Scientist: The target is a xylose isomerase-like TIM barrel from the Bacteroidota/Chlorobiota group.

Target sequence: MLFAAHIARQFMDQLPGLRLTLDISHWCNVHESLLDDQPEAVQMALKRTDHIHSRVGHPEGPQVTDPRAPEWKQAVERHFSWWDTVVKQKIDAGKNLSMTPEFGPPTYMPAVPYTGQPLGNQWEINKHMMDLWKQRYGQ

Starting minibinder sequence: RSRIIYEMPRDDDRPRVRRDDDGRPTVPNPGYDGSGFEYFDPDDDRLYFAEYDRRRDEVRVERLR

Computed backbone of the complex, before any changes:
Amino acid sequence: MLFAAHIARQFMDQLPGLRLTLDISHWCNVHESLLDDQPEAVQMALKRTDHIHSRVGHPEGPQVTDPRAPEWKQAVERHFSWWDTVVKQKIDAGKNLSMTPEFGPPTYMPAVPYTGQPLGNQWEINKHMMDLWKQRYGQ
Amino acid sequence: RSRIIYEMPRDDDRPRVRRDDDGRPTVPNPGYDGSGFEYFDPDDDRLYFAEYDRRRDEVRVERLR
């Protein structure tokens, strides 16, 4: 039901106690953007987030092929800018935040046609996201 | 003091209910298709079911108890 940012905004407007597990990458795909077109919904969602799924999305697919690749730098930086906001709010409020890396296997991950071989390593990518978070925000 | 709780994915696909600092469930975005979700109202401590009505473009809320 919260699959689109503008629909999630309607829920957040009507349900003042609504708290989120946020995987914002799905909204990138649904809105075909890095959410510059949804500033209010994003701002509201970031204020209501208590758990993050740290998948990195892009406008034309369910997840970036590999967040380590330079062609995805803009998407990765945009997602970290959103996560920075949530982390700062939690620090300022004296509250905890939890995070799980959530890069998925095929069909989230692109695969070679016919063989189905994934183009990346799901576990390695998720470990990389964990390491980036620990480097940026601490343990 | 604030901290970040880091969790690697499990080996299975089972959804987890993630909770806030008060132990109340959070709602994932995306929710499942057409399905609603349970919502605790912090003002009255009652349980509701909330869902999106596509035809009317509106949120609907029904008390469960």
């Amino acid at each position: 039901m919260l699959f689109a940012a503008h629909i999630a905004r309607q829920f957040m407007d009507q349900l003042p106690g609504l708290r989120l597990t946020l995987d914002i990458s799905h909204w990138c795909n649904v809105h075909e953007s890095l959410l510059d077109d949804q500033p209010e919904a994003v701002q509201m969602a970031l204020k209501r987030t208590d758990h993050i799924h740290s998948r990195v999305g892009h406008p034309e697919g369910p997840q970036v092929t590999d967040p380590r690749a330079p062609e995805w730098k803009q998407a990765v930086e945009r997602h970290f800018s959103w996560w920075d906001t949530v982390v700062k709010q939690k620090i300022d409020a004296g509250k905890n935040l939890s995070m799980t890396p959530e890069f998925g296997p095929p069909t989230y991950m692109p695969a070679v046609p016919y063989t189905g071989q994934p183009l990346g390593n799901q576990w390695e990518i998720n470990k990389h996201m964990m390491d980036l978070w620990k480097q940026r925000y601490g343990q | 003091r604030s901290r970040i709780i880091y969790e690697m994915p499990r080996d299975d696909d089972r959804p987890r209910v993630r909770r806030d600092d008060d132990g109340r469930p959070t709602v994932p975005n995306p929710g499942y298709d057409g399905s609603g979700f349970e919502y605790f109202d912090p003002d009255d401590d009652r349980l509701y079911f909330a869902e999106y009505d596509r035809r009317r473009d509106e949120v609907r809320v029904e008390r469960l108890r």

Colleague: All structures and binding outcomes here are computational estimates, and none has been measured.

Scientist: What happens with R18Q and Y52V in the binder?

Colleague: The pair is predicted to be damaging, so the parent sequence stays. In a binder loop, Q18 still touches target H51 but lacks arginine's hydrogen bond to T100. On the third strand, V52 keeps target M1 and F11 but no longer reaches I7. Either loss could matter.

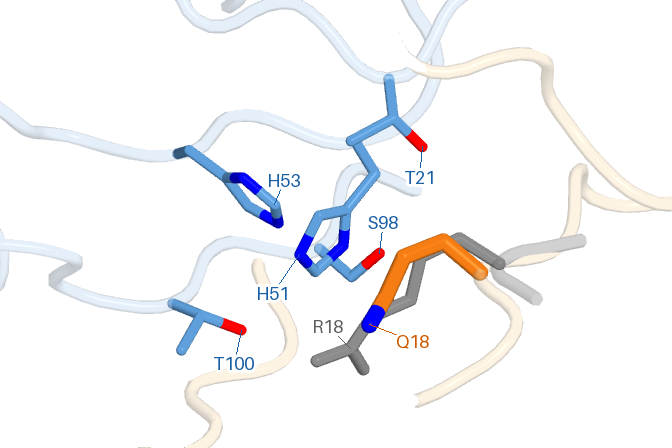
Binder R18Q near target H51 and T100, with the old side chain gray, the new one orange and target residues blue. Each close-up shows one of several predicted models, with close polar atoms joined by dashes; the text follows the consensus of the predictions, so the two can differ.

Scientist: What about P30T?

Colleague: It is predicted to stabilize the complex and becomes the parent sequence. The loop proline rests against target H26, while threonine also reaches D23. A more flexible, polar residue may suit this polar patch, though contacts shift elsewhere too.

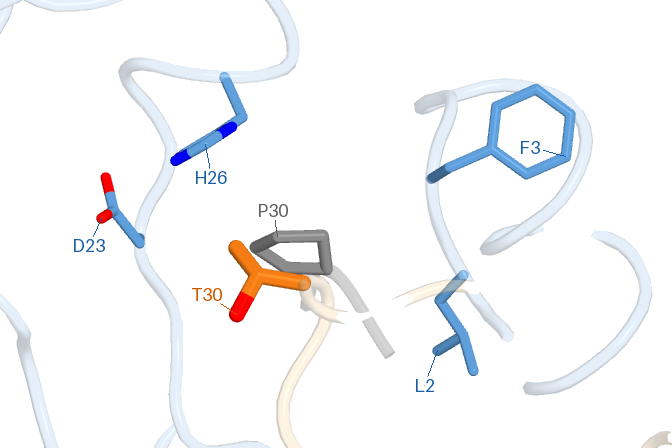
Binder P30T beside target D23 and H26.

Scientist: And Y52D?

Colleague: This substitution is predicted to be damaging and is dropped. Tyrosine lies against target F3, I7 and F11, whereas aspartate touches M1 and F11. A short, charged side chain is probably a poor cover for this greasy surface.

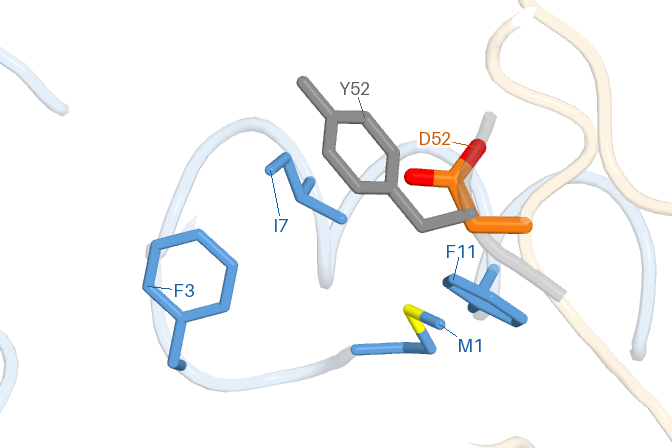
Binder Y52D among target M1, F3, I7 and F11.

Scientist: How does R60H fare?

Colleague: It is predicted to be tolerated, with no clear gain, and the parent sequence stands. Both side chains on the fourth strand only graze target Q14, so there seems little to lose.

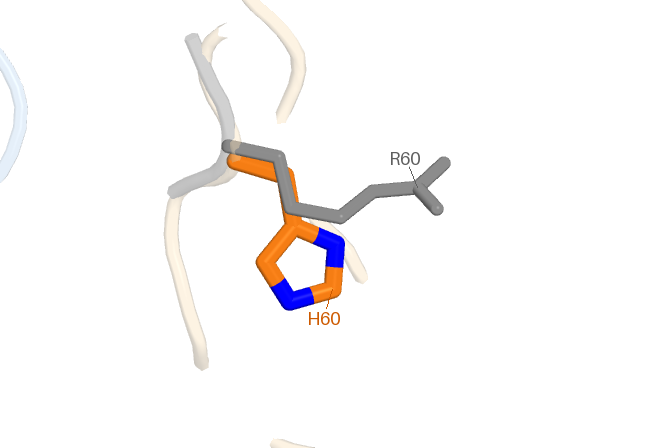
Binder R60H, with no target residue close enough to draw.

Scientist: What do S2L and Y39I do together?

Colleague: They are predicted to destabilize the complex and are not kept. Near the binder's start, L2 still touches target I91 but loses serine's hydrogen bonds to the K90 and K95 backbone. On the second strand, I39 keeps target L15 and L18 but loses the bonds to the G17 and L18 backbone. Both remove a hydroxyl, and either could be responsible.

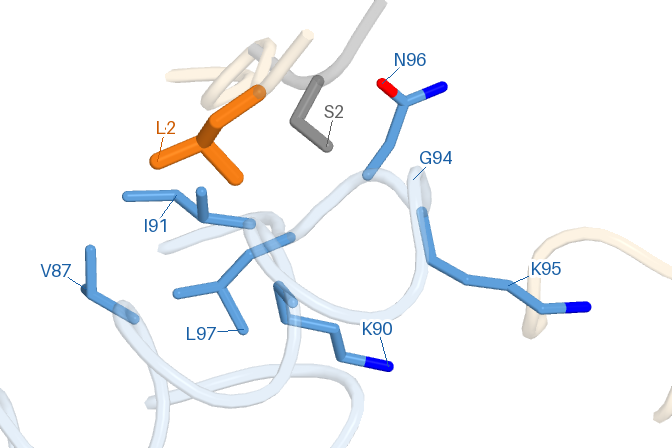
Binder S2L near target K90, I91 and K95.

Scientist: And I5T with E51W?

Colleague: This mutant is predicted to be advantageous, and both substitutions enter the parent sequence. On the first strand, T5 keeps isoleucine's backbone pairing with target L97 and M99 and its contact with S98. W51, like glutamate, only brushes target F11. Nearby, the backbone of binder E7 regains a hydrogen bond to target T100, but the substituted residues' own contacts don't explain the gain.

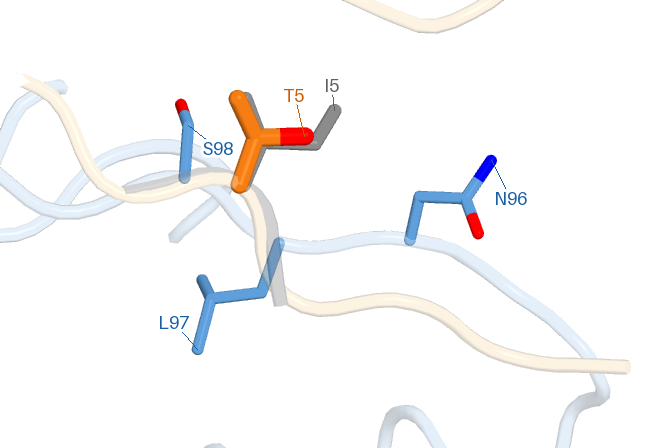
Binder I5T beside target N96, L97 and S98.

Scientist: What does R18V do?

Colleague: The prediction is neutral, so arginine stays. Valine touches target H51 without bonding to T100, which suggests that bond is dispensable. Meanwhile, binder D21 recovers hydrogen bonds to target N96 and may compensate.

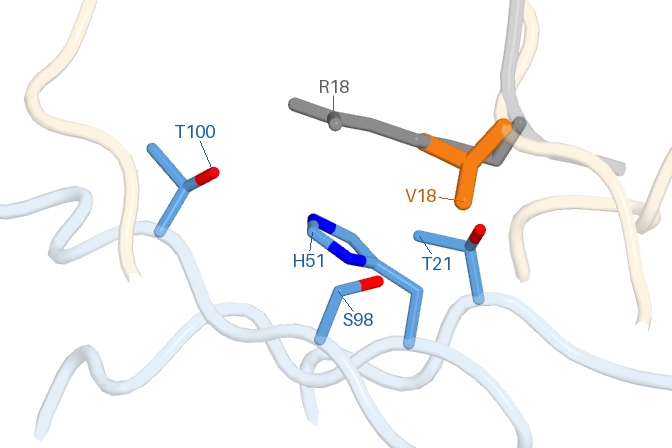
Binder R18V near target H51 and T100.

Scientist: How about R18Y with D21E?

Colleague: Together they are predicted to stabilize the complex, giving a new parent sequence. Y18 keeps target H51 and the T100 hydrogen bond while adding H53, plausibly because a ring fits well against histidines. In the same loop, D21 hardly meets target K95, but the longer E21 lies against it and hydrogen-bonds to N96. The credit can't be divided between them.

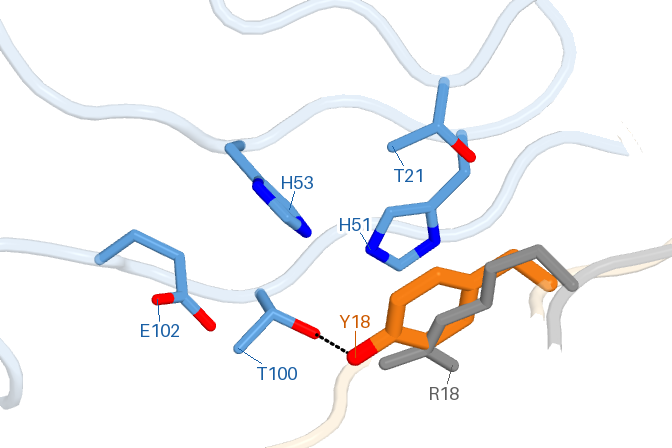
Binder R18Y near target H51, H53 and T100.

Scientist: What comes of T26I and S35Q?

Colleague: They are predicted to be severely damaging, and both are discarded. In the loop, I26 touches target R19, L20, T21 and D50, but has no hydroxyl to preserve threonine's hydrogen bond to T21. Position 35 only skims target M1 either way. The lost bond is the likelier cause, though it isn't isolated.

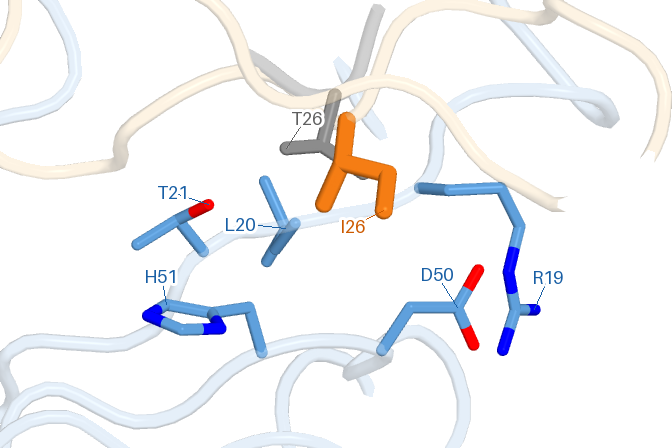
Binder T26I among target R19, L20, T21 and D50.

Scientist: And E21I with T30N?

Colleague: The prediction is that they destabilize the complex, so the parent sequence remains. I21 gives up target K95 and N96, as might happen when a hydrocarbon replaces a hydrogen-bond acceptor. N30 gains a hydrogen bond to target H26 but leaves D23. Either change may contribute.

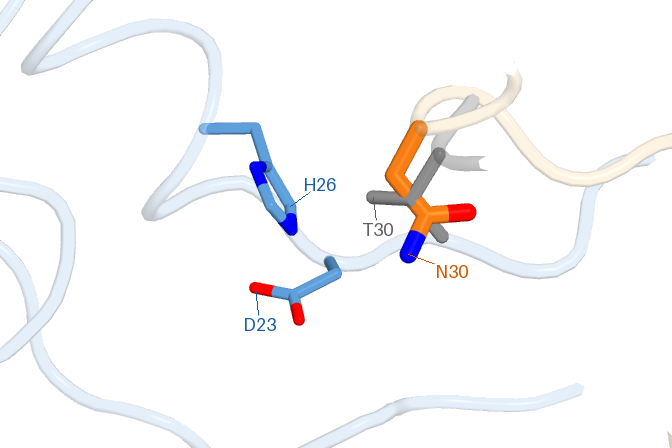
Binder T30N beside target D23 and H26.

Scientist: What about G36I and V61Y?

Colleague: This mutant is predicted to destabilize the complex greatly and is set aside. I36 loses glycine's faint touch on target M1, while Y61 on the fourth strand meets L15 just as valine does. Those contacts hardly explain the size of the effect. The loop may need glycine's flexibility, or tyrosine may be too bulky.

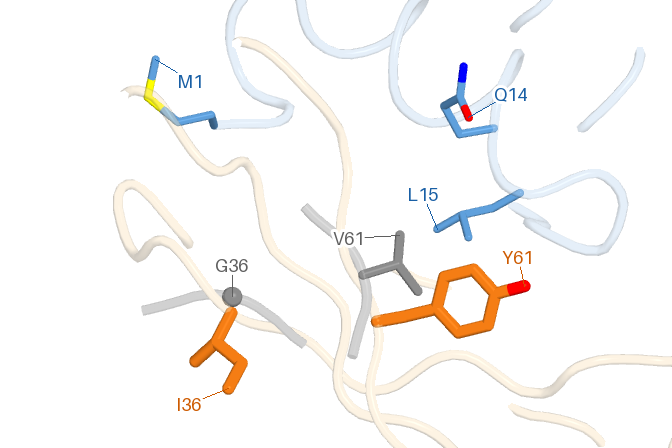
Binder V61Y and G36I with target M1, Q14 and L15.

Scientist: How does V59L do?

Colleague: It is predicted to be damaging, so valine stays. Leucine keeps target F11 and Q14 but loses Q10, and binder V61 slips off target L15. The compact valine, which favors strands, probably seats the fourth strand better against this helix.

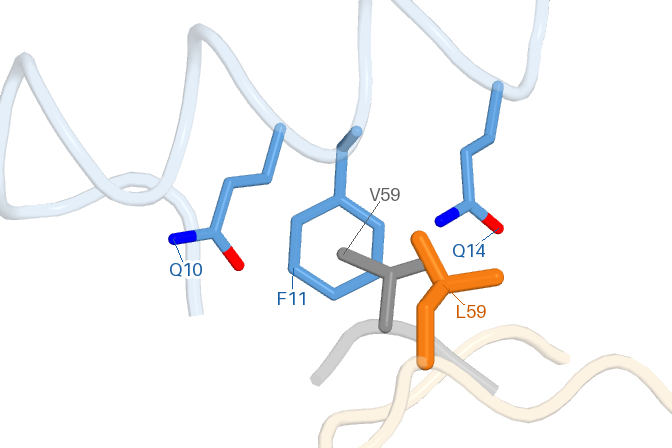
Binder V59L against target Q10, F11 and Q14.

Scientist: And D20E with F37W?

Colleague: A strongly damaging effect is predicted, and neither is kept. The loop residue E20 forms a salt bridge with target R19 but remains near the like-charged D50. On the second strand, W37 keeps target F11 and gains L2, yet loses L15 and L18. The larger ring may fit that hydrophobic patch poorly, though its effect can't be separated from that of E20.

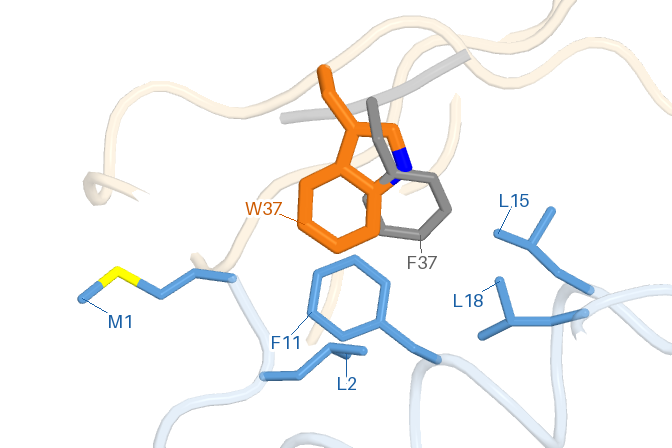
Binder F37W among target L2, F11, L15 and L18.

Scientist: What happens with Y6S and Y32F?

Colleague: They are predicted to be tolerated, without displacing the parent sequence. On the first strand, S6 keeps target M99 and M130, loses W133 and K134, and trades a hydrogen bond to the G138 backbone for one to Q139. Loop position 32 stays marginal, near target M1. The strand's backbone pairing may matter more than the ring at position 6.

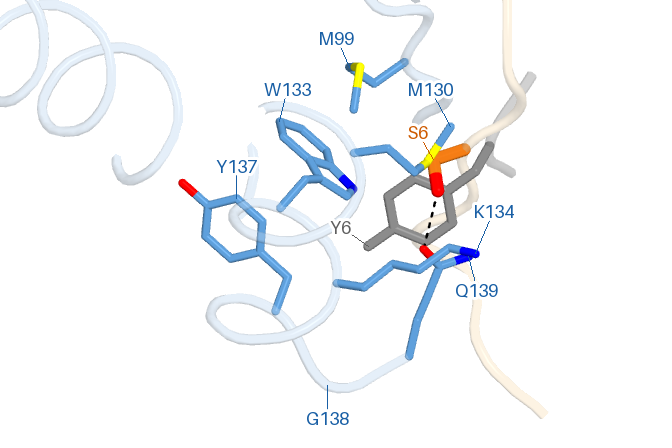
Binder Y6S near target M99, M130, W133, K134 and Q139.

Scientist: And Y52H?

Colleague: No real change is predicted, and tyrosine is retained. Histidine loses target M1 but keeps I7 and F11 and hydrogen-bonds to Q10. Valine and aspartate both miss I7, so a ring that reaches it seems to be what this position needs.

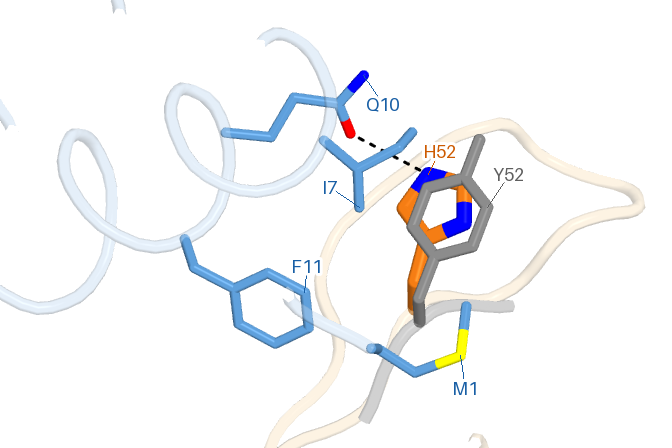
Binder Y52H among target M1, I7, Q10 and F11.

Scientist: What do Y18I and N29L do?

Colleague: They are predicted to destabilize the complex sharply and are not carried forward. I18 keeps target H51 and H53 but loses the T100 bond. In its loop, L29 gains target L20 and I24 but loses L2 and asparagine's hydrogen bond to the D23 backbone. Since valine is tolerated at position 18 in an earlier parent sequence, suspicion falls more on N29L, without proof.

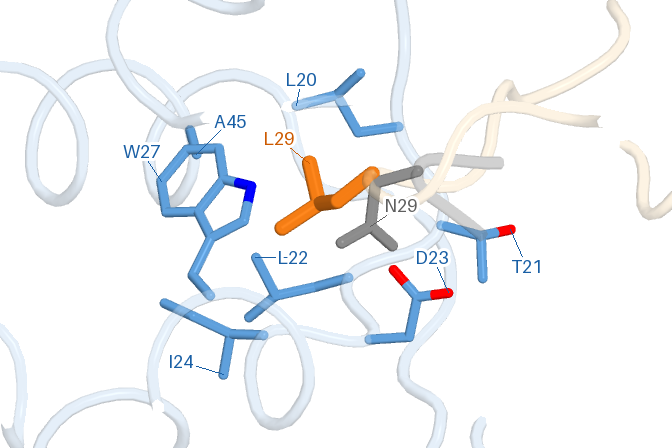
Binder N29L among target L20, L22, D23, I24 and W27.

Scientist: How about M8H?

Colleague: It is predicted to be tolerated, and the parent sequence is unchanged. Just past the first strand, methionine lies against target P101, W123, N126 and M130, while histidine only grazes T100 and M130. Binder P9 picks up W123 and N126, which may make up the difference.

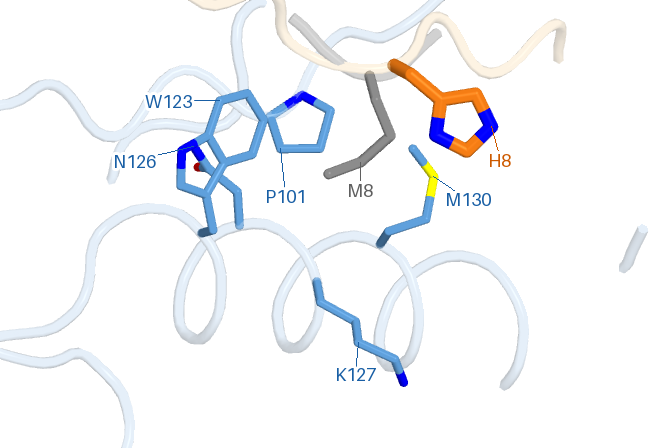
Binder M8H near target P101, W123, N126 and M130.

Scientist: Which design is best overall?

Colleague: The one carrying I5T, R18Y, D21E, P30T and E51W. It is predicted to bind far better than the start, with a confidently modelled interface.

Final sequence: RSRITYEMPRDDDRPRVYRDEDGRPTVPNTGYDGSGFEYFDPDDDRLYFAWYDRRRDEVRVERLR

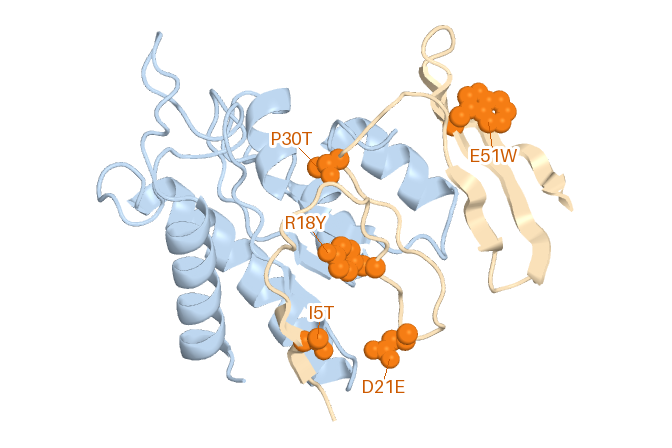
The final complex, with the target pale blue, the binder pale orange and side chains that differ from the start as orange spheres.

Scientist: So what does this target want from a binder?

Colleague: The predictions favor backbone pairing, from binder residues 3 to 7 onto target L97 and M99, and from V27 and N29 onto target R19 and T21. Around those anchors they favor hydrogen-bonding side chains at binder S2, T26, N29 and Y39, along with Y18 at the target histidines and E21 at N96, though all that evidence comes from paired substitutions. Threonine suits position 30. The target's hydrophobic patch of I7, F11, L15 and L18 appears best covered by binder F37, a ring at 52 and compact valines at 59 and 61.

Binder positions 6, 8 and 60 look more forgiving. The predictions argue against swapping the polar anchors for hydrocarbons, putting a short or acidic side chain at 52, or adding bulk at 59 and possibly at 36, 37 and 61.